Nanobody replacements against primosomal replication protein N

The nanobody covers a surface of Burkholderiales primosomal replication protein N made mostly of strands, together with several loops and a small stretch of helix.

Target sequence: MNELKVVASIAEKSALRYTPAGIPIATAVLMHYSKQEQASTQRQVEFEITAIAAGTISKRFLEIQLGVTMLFTGFLARKNRNSKSLVFHITDFQENEFETPLLD

Starting nanobody sequence: EVQLVESGGGLVQAGGSLRLSCAASGFLVRYFIVDWYRQAPGKQRVVVASILPSGEIHYSNSVKGRFTISRDNAKNTVYLQMNSLKPEDTAVYYCAAIRAFEISTENYYWGQGTQVTVSS

The two are predicted to dock like this:
């Protein structure tokens, strides 16, 4: 299985590009911040990751305003066959609602 | 190591059907954009259908309603079901796979192609 869920905001995004087959592609940089427990110690975790959205989702993705936090779902893959760098391929996203309980 | 192999082409009468297969090795089709292209004699290679990792599907207007692309992840194979075939569908059909980040033509993995001939 190669599935990643990341709560992140968009720091940068590109204009649409297209594959030779005409599939729309959007590229972005996502910012993640969280506090995590590791070895019984609380850590602040912060990172940027390059992300890409392909197909119909790319147009929805570009409508997200910079800085808005969302829950992104997707998979990791190499940037290209000769790179050790990873790209996060977004397949879905939704509003991040886990921080604010709706009921008391 | 990386290979795409098309099969299922042949000669068929107009109105008939064929199913093309594109079997992949050396990578998982689930994580790639996979396209079917065709090239008629003396013409440019053009896309007819695409399937994305999400399962999203696209068709060219010339085949929409007649062709169906599908993917079997367990067999690592992509199919093109071609119904109501017309003489203008006569072409060499290629499957091609690309990572969404590497969207230039030279980064495609290509099959060798399979000939489809539709007689009147």
């Amino acid at each position: 299985m190669n599935e990643l869920k990341v709560v992140a905001s968009i720091a940068e995004k590109s204009a649409l590009r297209y594959t030779p087959a005409g599939i729309p592609i959007a590229t972005a940089v996502l910012m993640h911040y969280s506090k995590q427990e590791q070895a019984s110690t609380q850590r602040q975790v912060e990172f940027e990751i390059t992300a890409i959205a392909a197909g119909t989702i790319s147009k929805r993705f570009l409508e997200i305003q910079l800085g808005v936090t969302m829950l992104f779902t997707g998979f990791l893959a190499r940037k290209n066959r000769n790179s050790k760098s990873l790209v996060f391929h977004i397949t879905d996203f939704q509003e991040n609602e886990f921080e604010t309980p709706l009921l008391d | 190591e990386v290979q795409l192999v098309e099969s299922g082409g042949g000669l068929v009468q107009a109105g008939g059907s064929l199913r093309l297969s594109c079997a992949a090795s050396g990578f998982l089709v689930r994580y790639f954009i996979v396209d079917w292209y065709r090239q008629a004699p003396g013409k440019q290679r053009v896309v007819v259908a695409s399937i994305l990792p999400s399962g999203e599907i696209h068709y060219s207007n010339s085949v929409k309603g007649r062709f169906t692309i599908s993917r079997d992840n367990a067999k690592n194979t992509v199919y093109l079901q071609m119904n109501s075939l017309k003489p203008e569908d006569t072409a060499v059909y290629y499957c091609a796979a690309i990572r969404a980040f590497e969207i230039s033509t030279e980064n495609y993995y290509w099959g060798q192609g399979t000939q489809v001939t539709v007689s009147s």

Residues are numbered sequentially along each chain, not by an antibody scheme. All structures and outcomes here come from computation, not from experiment. Each mutant is made from the reference, the best design so far, which is initially the starting nanobody. Every replacement is in the binder.

Problem: If we make E56I in CDR2, do we lose predicted affinity?

Solution: Yes, predicted affinity falls sharply. The glutamate lies against target G55 and T56 and hydrogen-bonds to both the backbone and side chain of that threonine. An isoleucine side chain cannot make these bonds, and the mutant has no reliable modelled placement.

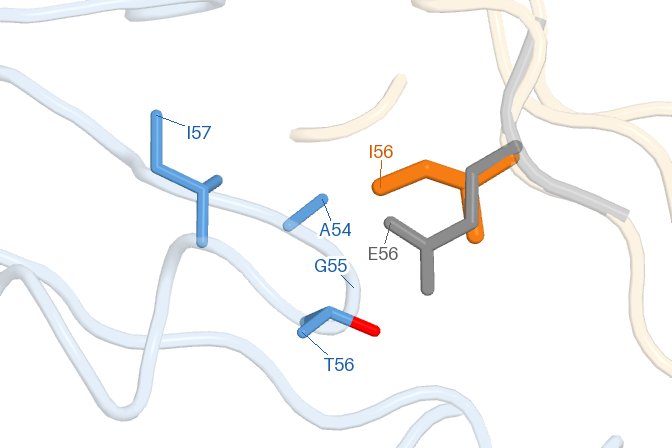
E56I laid onto the reference pose, with the old side chain gray, the new one orange, and target A54, G55, T56 and I57 blue. The close-ups each come from a single predicted structure, whose polar contacts are dashed; some don't hold up in repeat predictions, and the text doesn't count them.

Problem: Is the CDR2 mutant L52E expected to bind more weakly than the reference, or more strongly?

Solution: Much more weakly, by prediction. Leucine rests on target I23 and A54, a nonpolar patch where burying a charge is probably costly. No dependable binding geometry emerges with glutamate.

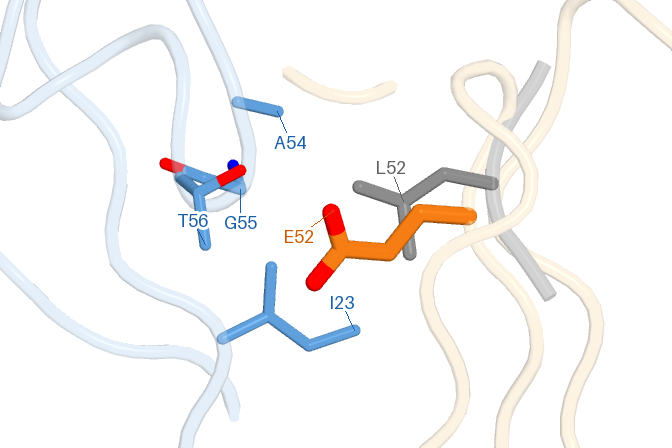
L52E beside target I23, A54, G55 and T56.

Problem: Would the CDR3 mutant E102Q be predicted to bind less well than the reference?

Solution: No, it is predicted to bind about as well. Either side chain only grazes target K79 and N80, so the charge seems to matter little. Binder F101 gains a contact with target T50, to no evident benefit, and the reference stands.

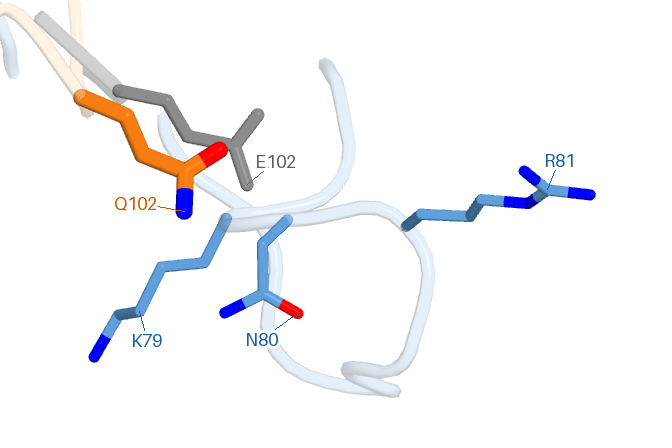
E102Q near target K79, N80 and R81.

Problem: True or false: the CDR2 mutant S50T is predicted to bind less tightly than the reference.

Solution: False; computed binding is roughly equal. Both small hydroxyl side chains touch target I23. Elsewhere, binder I33 loses contact with target I23, binder L52 with target A54, and binder Y37 its hydrogen bond to the target A21 backbone, all without apparent cost. Serine stays.

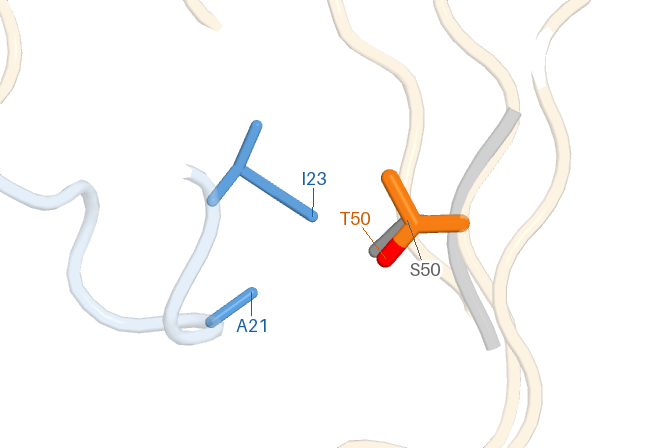
S50T with target A21 and I23.

Problem: Would the E56Q mutant be preferred over the reference for engaging the target?

Solution: No, the reference is predicted to bind far better, and the mutant cannot be placed with confidence. Glutamine has nearly the shape of glutamate, which suggests that the bonds to target T56 depend on the charged carboxylate.

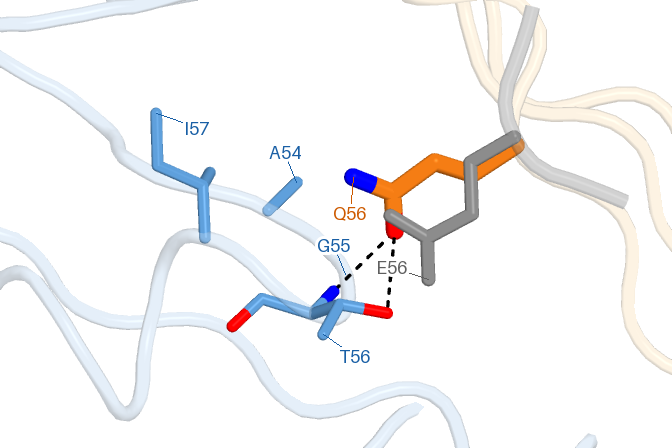
E56Q beside target A54, G55, T56 and I57.

Problem: If we make I33Y in CDR1, does modelled affinity drop?

Solution: Yes, modelled affinity drops steeply. The isoleucine sits against target I23, and a bulky aromatic ring may not fit there. Crowding is only an inference, since the mutant's position on the target is uncertain.

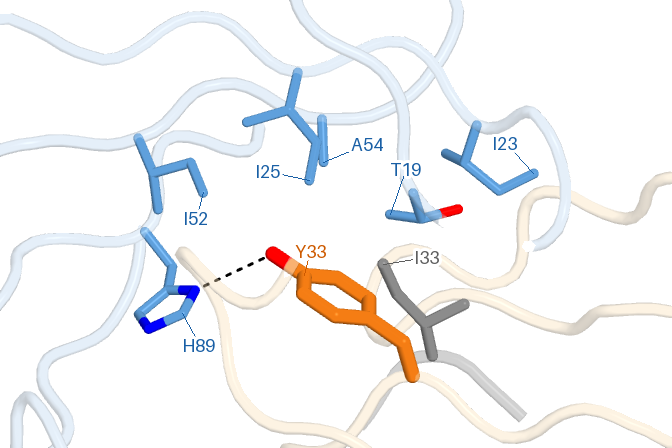
I33Y among target T19, I23, I25, I52, A54 and H89.

Problem: Would a mutant with F101Y and T105E, both in CDR3, be expected to bind more weakly than the reference, or more strongly?

Solution: More strongly, by prediction, and it becomes the reference. Tyrosine keeps the phenylalanine's contacts with target I52, K79 and V87, while position 105 just brushes target P20 before and after. Binder Y37 loses its hydrogen bond to the target A21 backbone. These contacts do not explain the gain, and neither replacement can be credited alone.

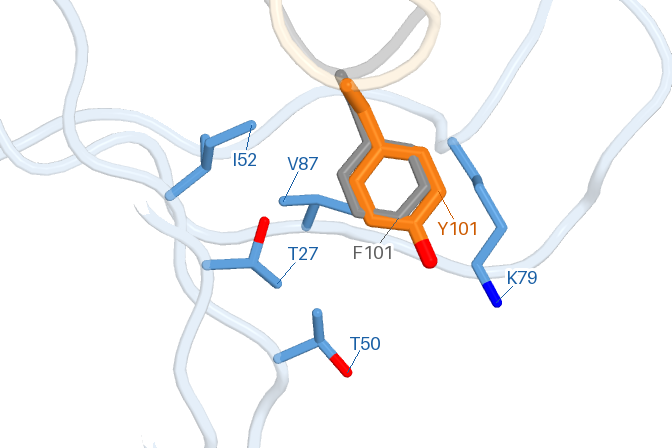
F101Y among target T27, T50, I52, K79 and V87.

Problem: Is the CDR2 mutant I57T expected to bind less well than the new reference?

Solution: No, modelled binding is about the same. Neither side chain makes lasting contact with the target, which probably accounts for the tolerance. The replacement is not kept.

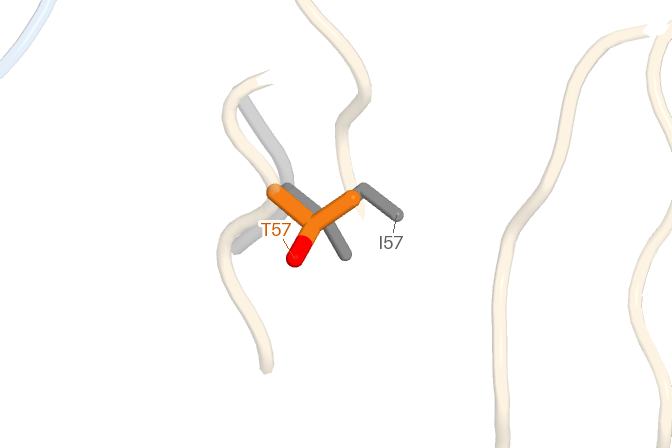
I57T, with no target residue close enough to draw.

Problem: True or false: E56Q, now made alongside Y101 and E105, weakens predicted binding.

Solution: True, predicted binding is far weaker. Again no trustworthy complex emerges, so the CDR3 replacements evidently cannot make up for the glutamate that bonds to target T56.

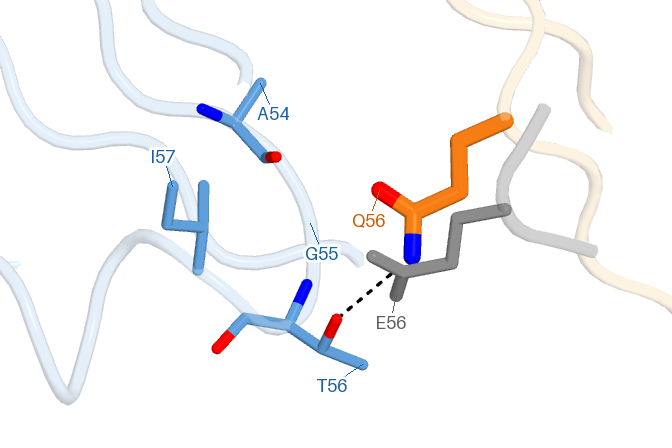
E56Q in the updated binder, near target A54, G55, T56 and I57.

Problem: Would the CDR3 mutant R99T be preferred over the reference for engaging the target?

Solution: Yes, it is predicted to bind better and is carried forward. Arginine lies against target N80, whereas threonine has no persistent target contact. Losing a contact does not itself explain a gain, but target K79 and R81 flank N80, so removing a positive charge may relieve repulsion.

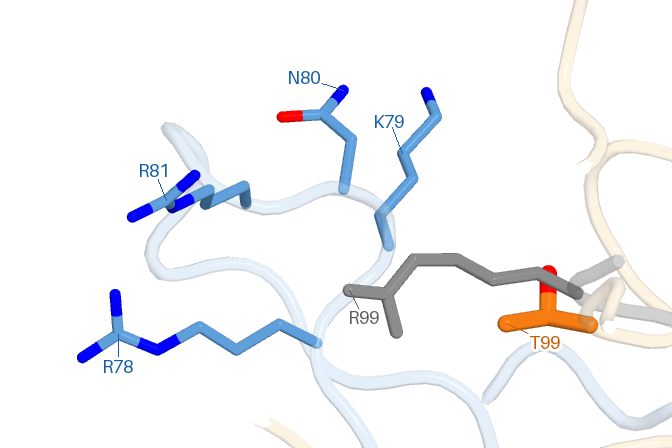
R99T near target R78, K79, N80 and R81.

Problem: If we make D35W in CDR1 and P53V in CDR2, do we lose predicted affinity?

Solution: Yes, the predicted loss is large. Aspartate scarcely reaches target A21, while tryptophan presses on both P20 and A21. Valine retains the proline's contact with target F75. The contacts alone do not explain the loss; the bulk of tryptophan, the missing rigidity of proline, or both could be responsible.

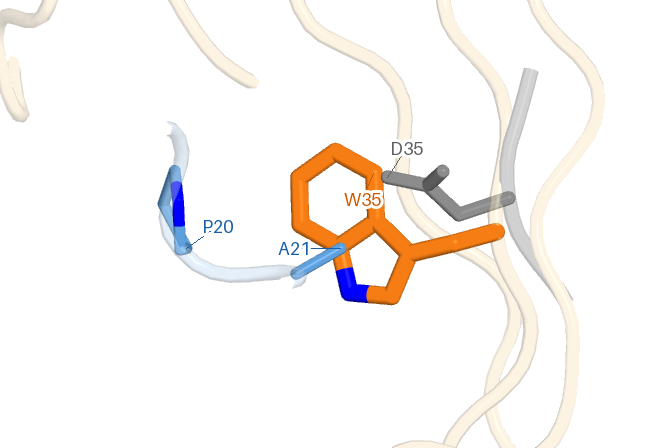
D35W beside target P20 and A21.

Problem: Is the L52Q mutant expected to bind more weakly than the reference, or more strongly?

Solution: Far more weakly, as computed. Glutamine still touches target I23 and adds a hydrogen bond to the target G55 backbone, but gives up target A54. Binder I103 also loses target R17 and Y18. Taken with L52E, this suggests that the site disfavors polar side chains even when they are uncharged.

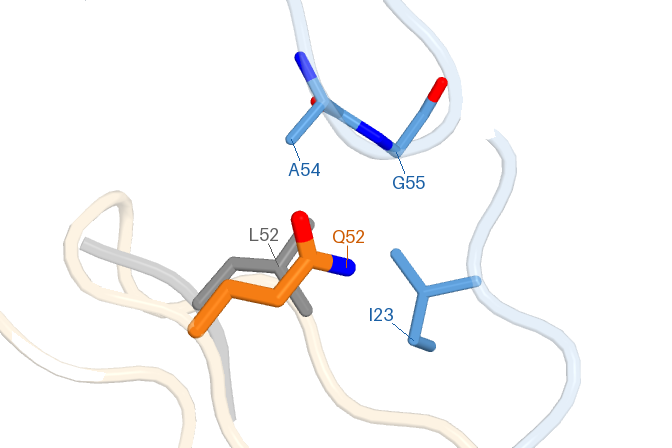
L52Q with target I23, A54 and G55.

Problem: Would the CDR3 mutant S104E be predicted to bind less well than the reference?

Solution: No, it is predicted to bind better and becomes the reference. Serine skims target P20, while glutamate lightly touches target R17. Attraction between opposite charges is a plausible reason, although no salt bridge is seen.

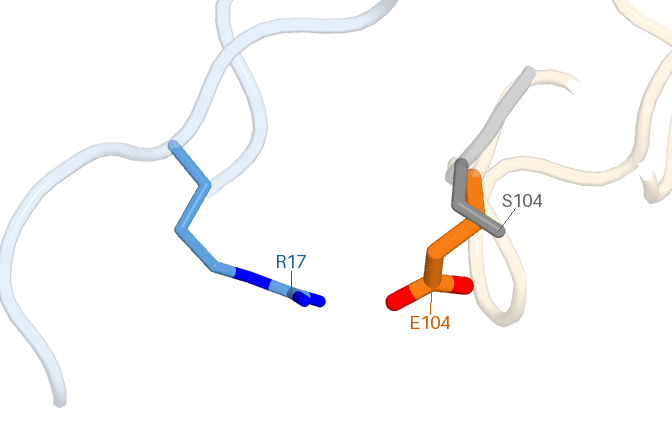
S104E near target R17.

Problem: True or false: combining E56A in CDR2 with A100W in CDR3 weakens predicted binding.

Solution: True, predicted binding is much weaker, and the mutant finds no convincing placement. Alanine at 56 cannot make the side-chain bonds to target T56. Binder A100 sits just within reach of target I25, I52, A54 and H89, where tryptophan may be too large, but the two effects cannot be separated.

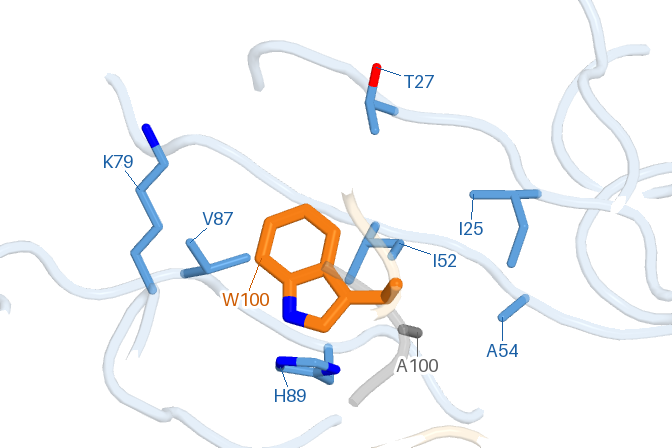
A100W among target I25, T27, I52, A54, K79, V87 and H89.

Problem: Would the E56T mutant be preferred over the reference for engaging the target?

Solution: No, the reference is expected to bind far better. The new threonine makes only glancing contact with target T56 and neither hydrogen bond, probably because it is too short. New packing between binder Y109 and target R81 does not compensate.

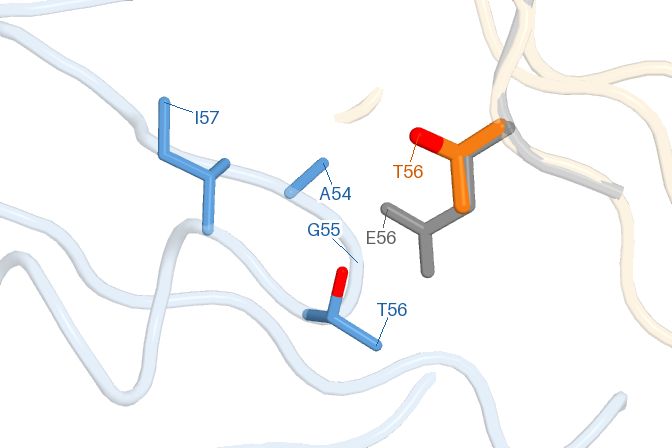
E56T beside target A54, G55, T56 and I57.

Problem: If we make E56Y, do we lose computed affinity?

Solution: Yes, computed affinity falls greatly. Tyrosine preserves the packing against target G55 and T56 but not the hydrogen bonds, which suggests that filling the space is not enough. Elsewhere, binder V2 gains contact with target R81, and binder Y31 loses target N2.

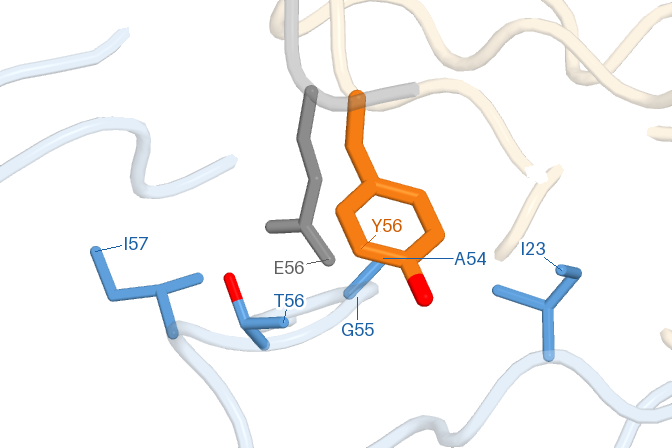
E56Y with target I23, A54, G55, T56 and I57.

Problem: Is E102Q, made in the present reference, expected to weaken binding or strengthen it?

Solution: Probably neither; predicted binding is roughly equal. The glutamate now rests on target N80 and hydrogen-bonds to it. Glutamine keeps the contact without the bond, so that bond appears to contribute little. Glutamate stays.

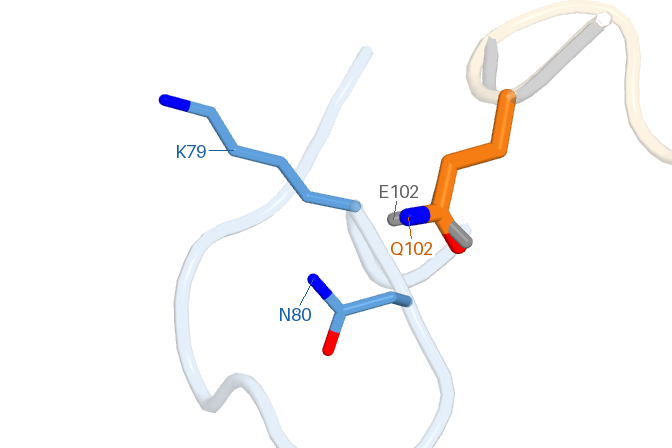
E102Q near target K79 and N80.

Problem: Would the CDR3 mutant I103P be predicted to bind less well than the reference?

Solution: No, it is expected to bind about as well. Isoleucine spans target R17, Y18, T19 and I25, while proline reaches only R17 and T19. Either the lost contacts matter little or a stiffer loop offsets them. The reference is unchanged.

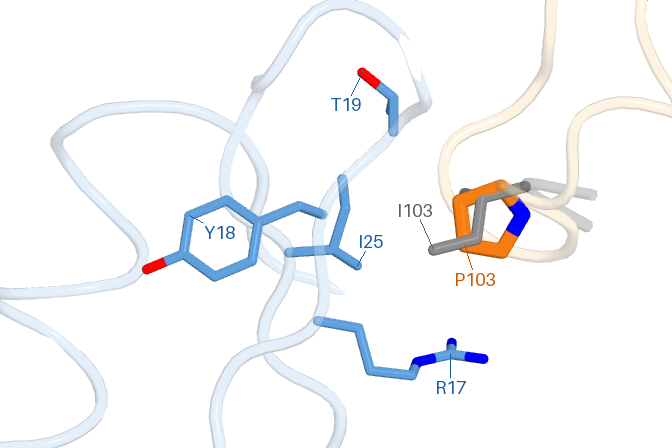
I103P beside target R17, Y18, T19 and I25.

Problem: True or false: the CDR1 mutant with F32Y and V34T is predicted to bind less tightly than the reference.

Solution: False; modelled binding is roughly equal. Neither position engages the target consistently, before or after. Binder Y109 loses its hydrogen bond to target R81 without evident penalty, and the pair is not kept.

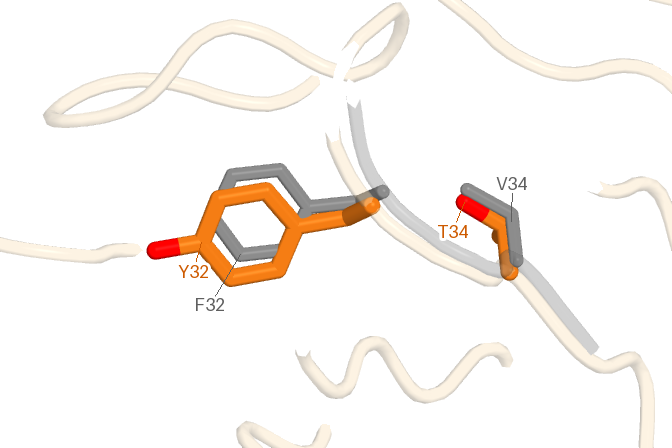
F32Y and V34T, with no target residue close enough to draw.

The best design overall carries R99T, F101Y, S104E and T105E, all in CDR3. It is predicted to bind far better than the starting nanobody, and its interface is modelled with confidence.

Final sequence: EVQLVESGGGLVQAGGSLRLSCAASGFLVRYFIVDWYRQAPGKQRVVVASILPSGEIHYSNSVKGRFTISRDNAKNTVYLQMNSLKPEDTAVYYCAAITAYEIEEENYYWGQGTQVTVSS

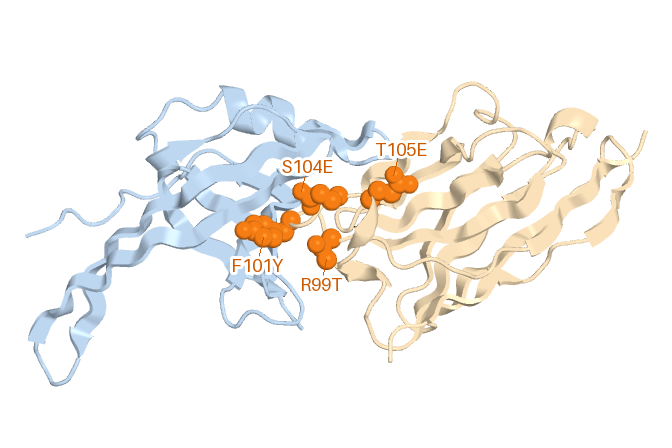
The final complex, with the target pale blue, the binder pale orange and the side chains that differ from the start as orange spheres.

Against this target, the predictions most clearly favor two CDR2 residues: glutamate at 56, hydrogen-bonded to target T56, and nonpolar leucine at 52, lying on target I23 and A54. Binder I33 and H58 also cover target I23, and isoleucine is much preferred to tyrosine at 33. An aromatic ring at binder 101 lies across target I52, K79 and V87, although no mutant tests a nonaromatic residue there.

The predictions also favor a more negative CDR3, plausibly because target R17, K79 and R81 are nearby: threonine over arginine at 99, glutamate at 104, and glutamate at 105 when paired with Y101. Charge does not matter everywhere, since glutamine serves about equally at 102. Binder positions 32, 34, 50, 57 and 103 also tolerate the replacements tried. The changes to avoid, by prediction, are removing the carboxylate at 56, making 52 polar, putting a bulky ring at 33, and combining D35W with P53V or E56A with A100W.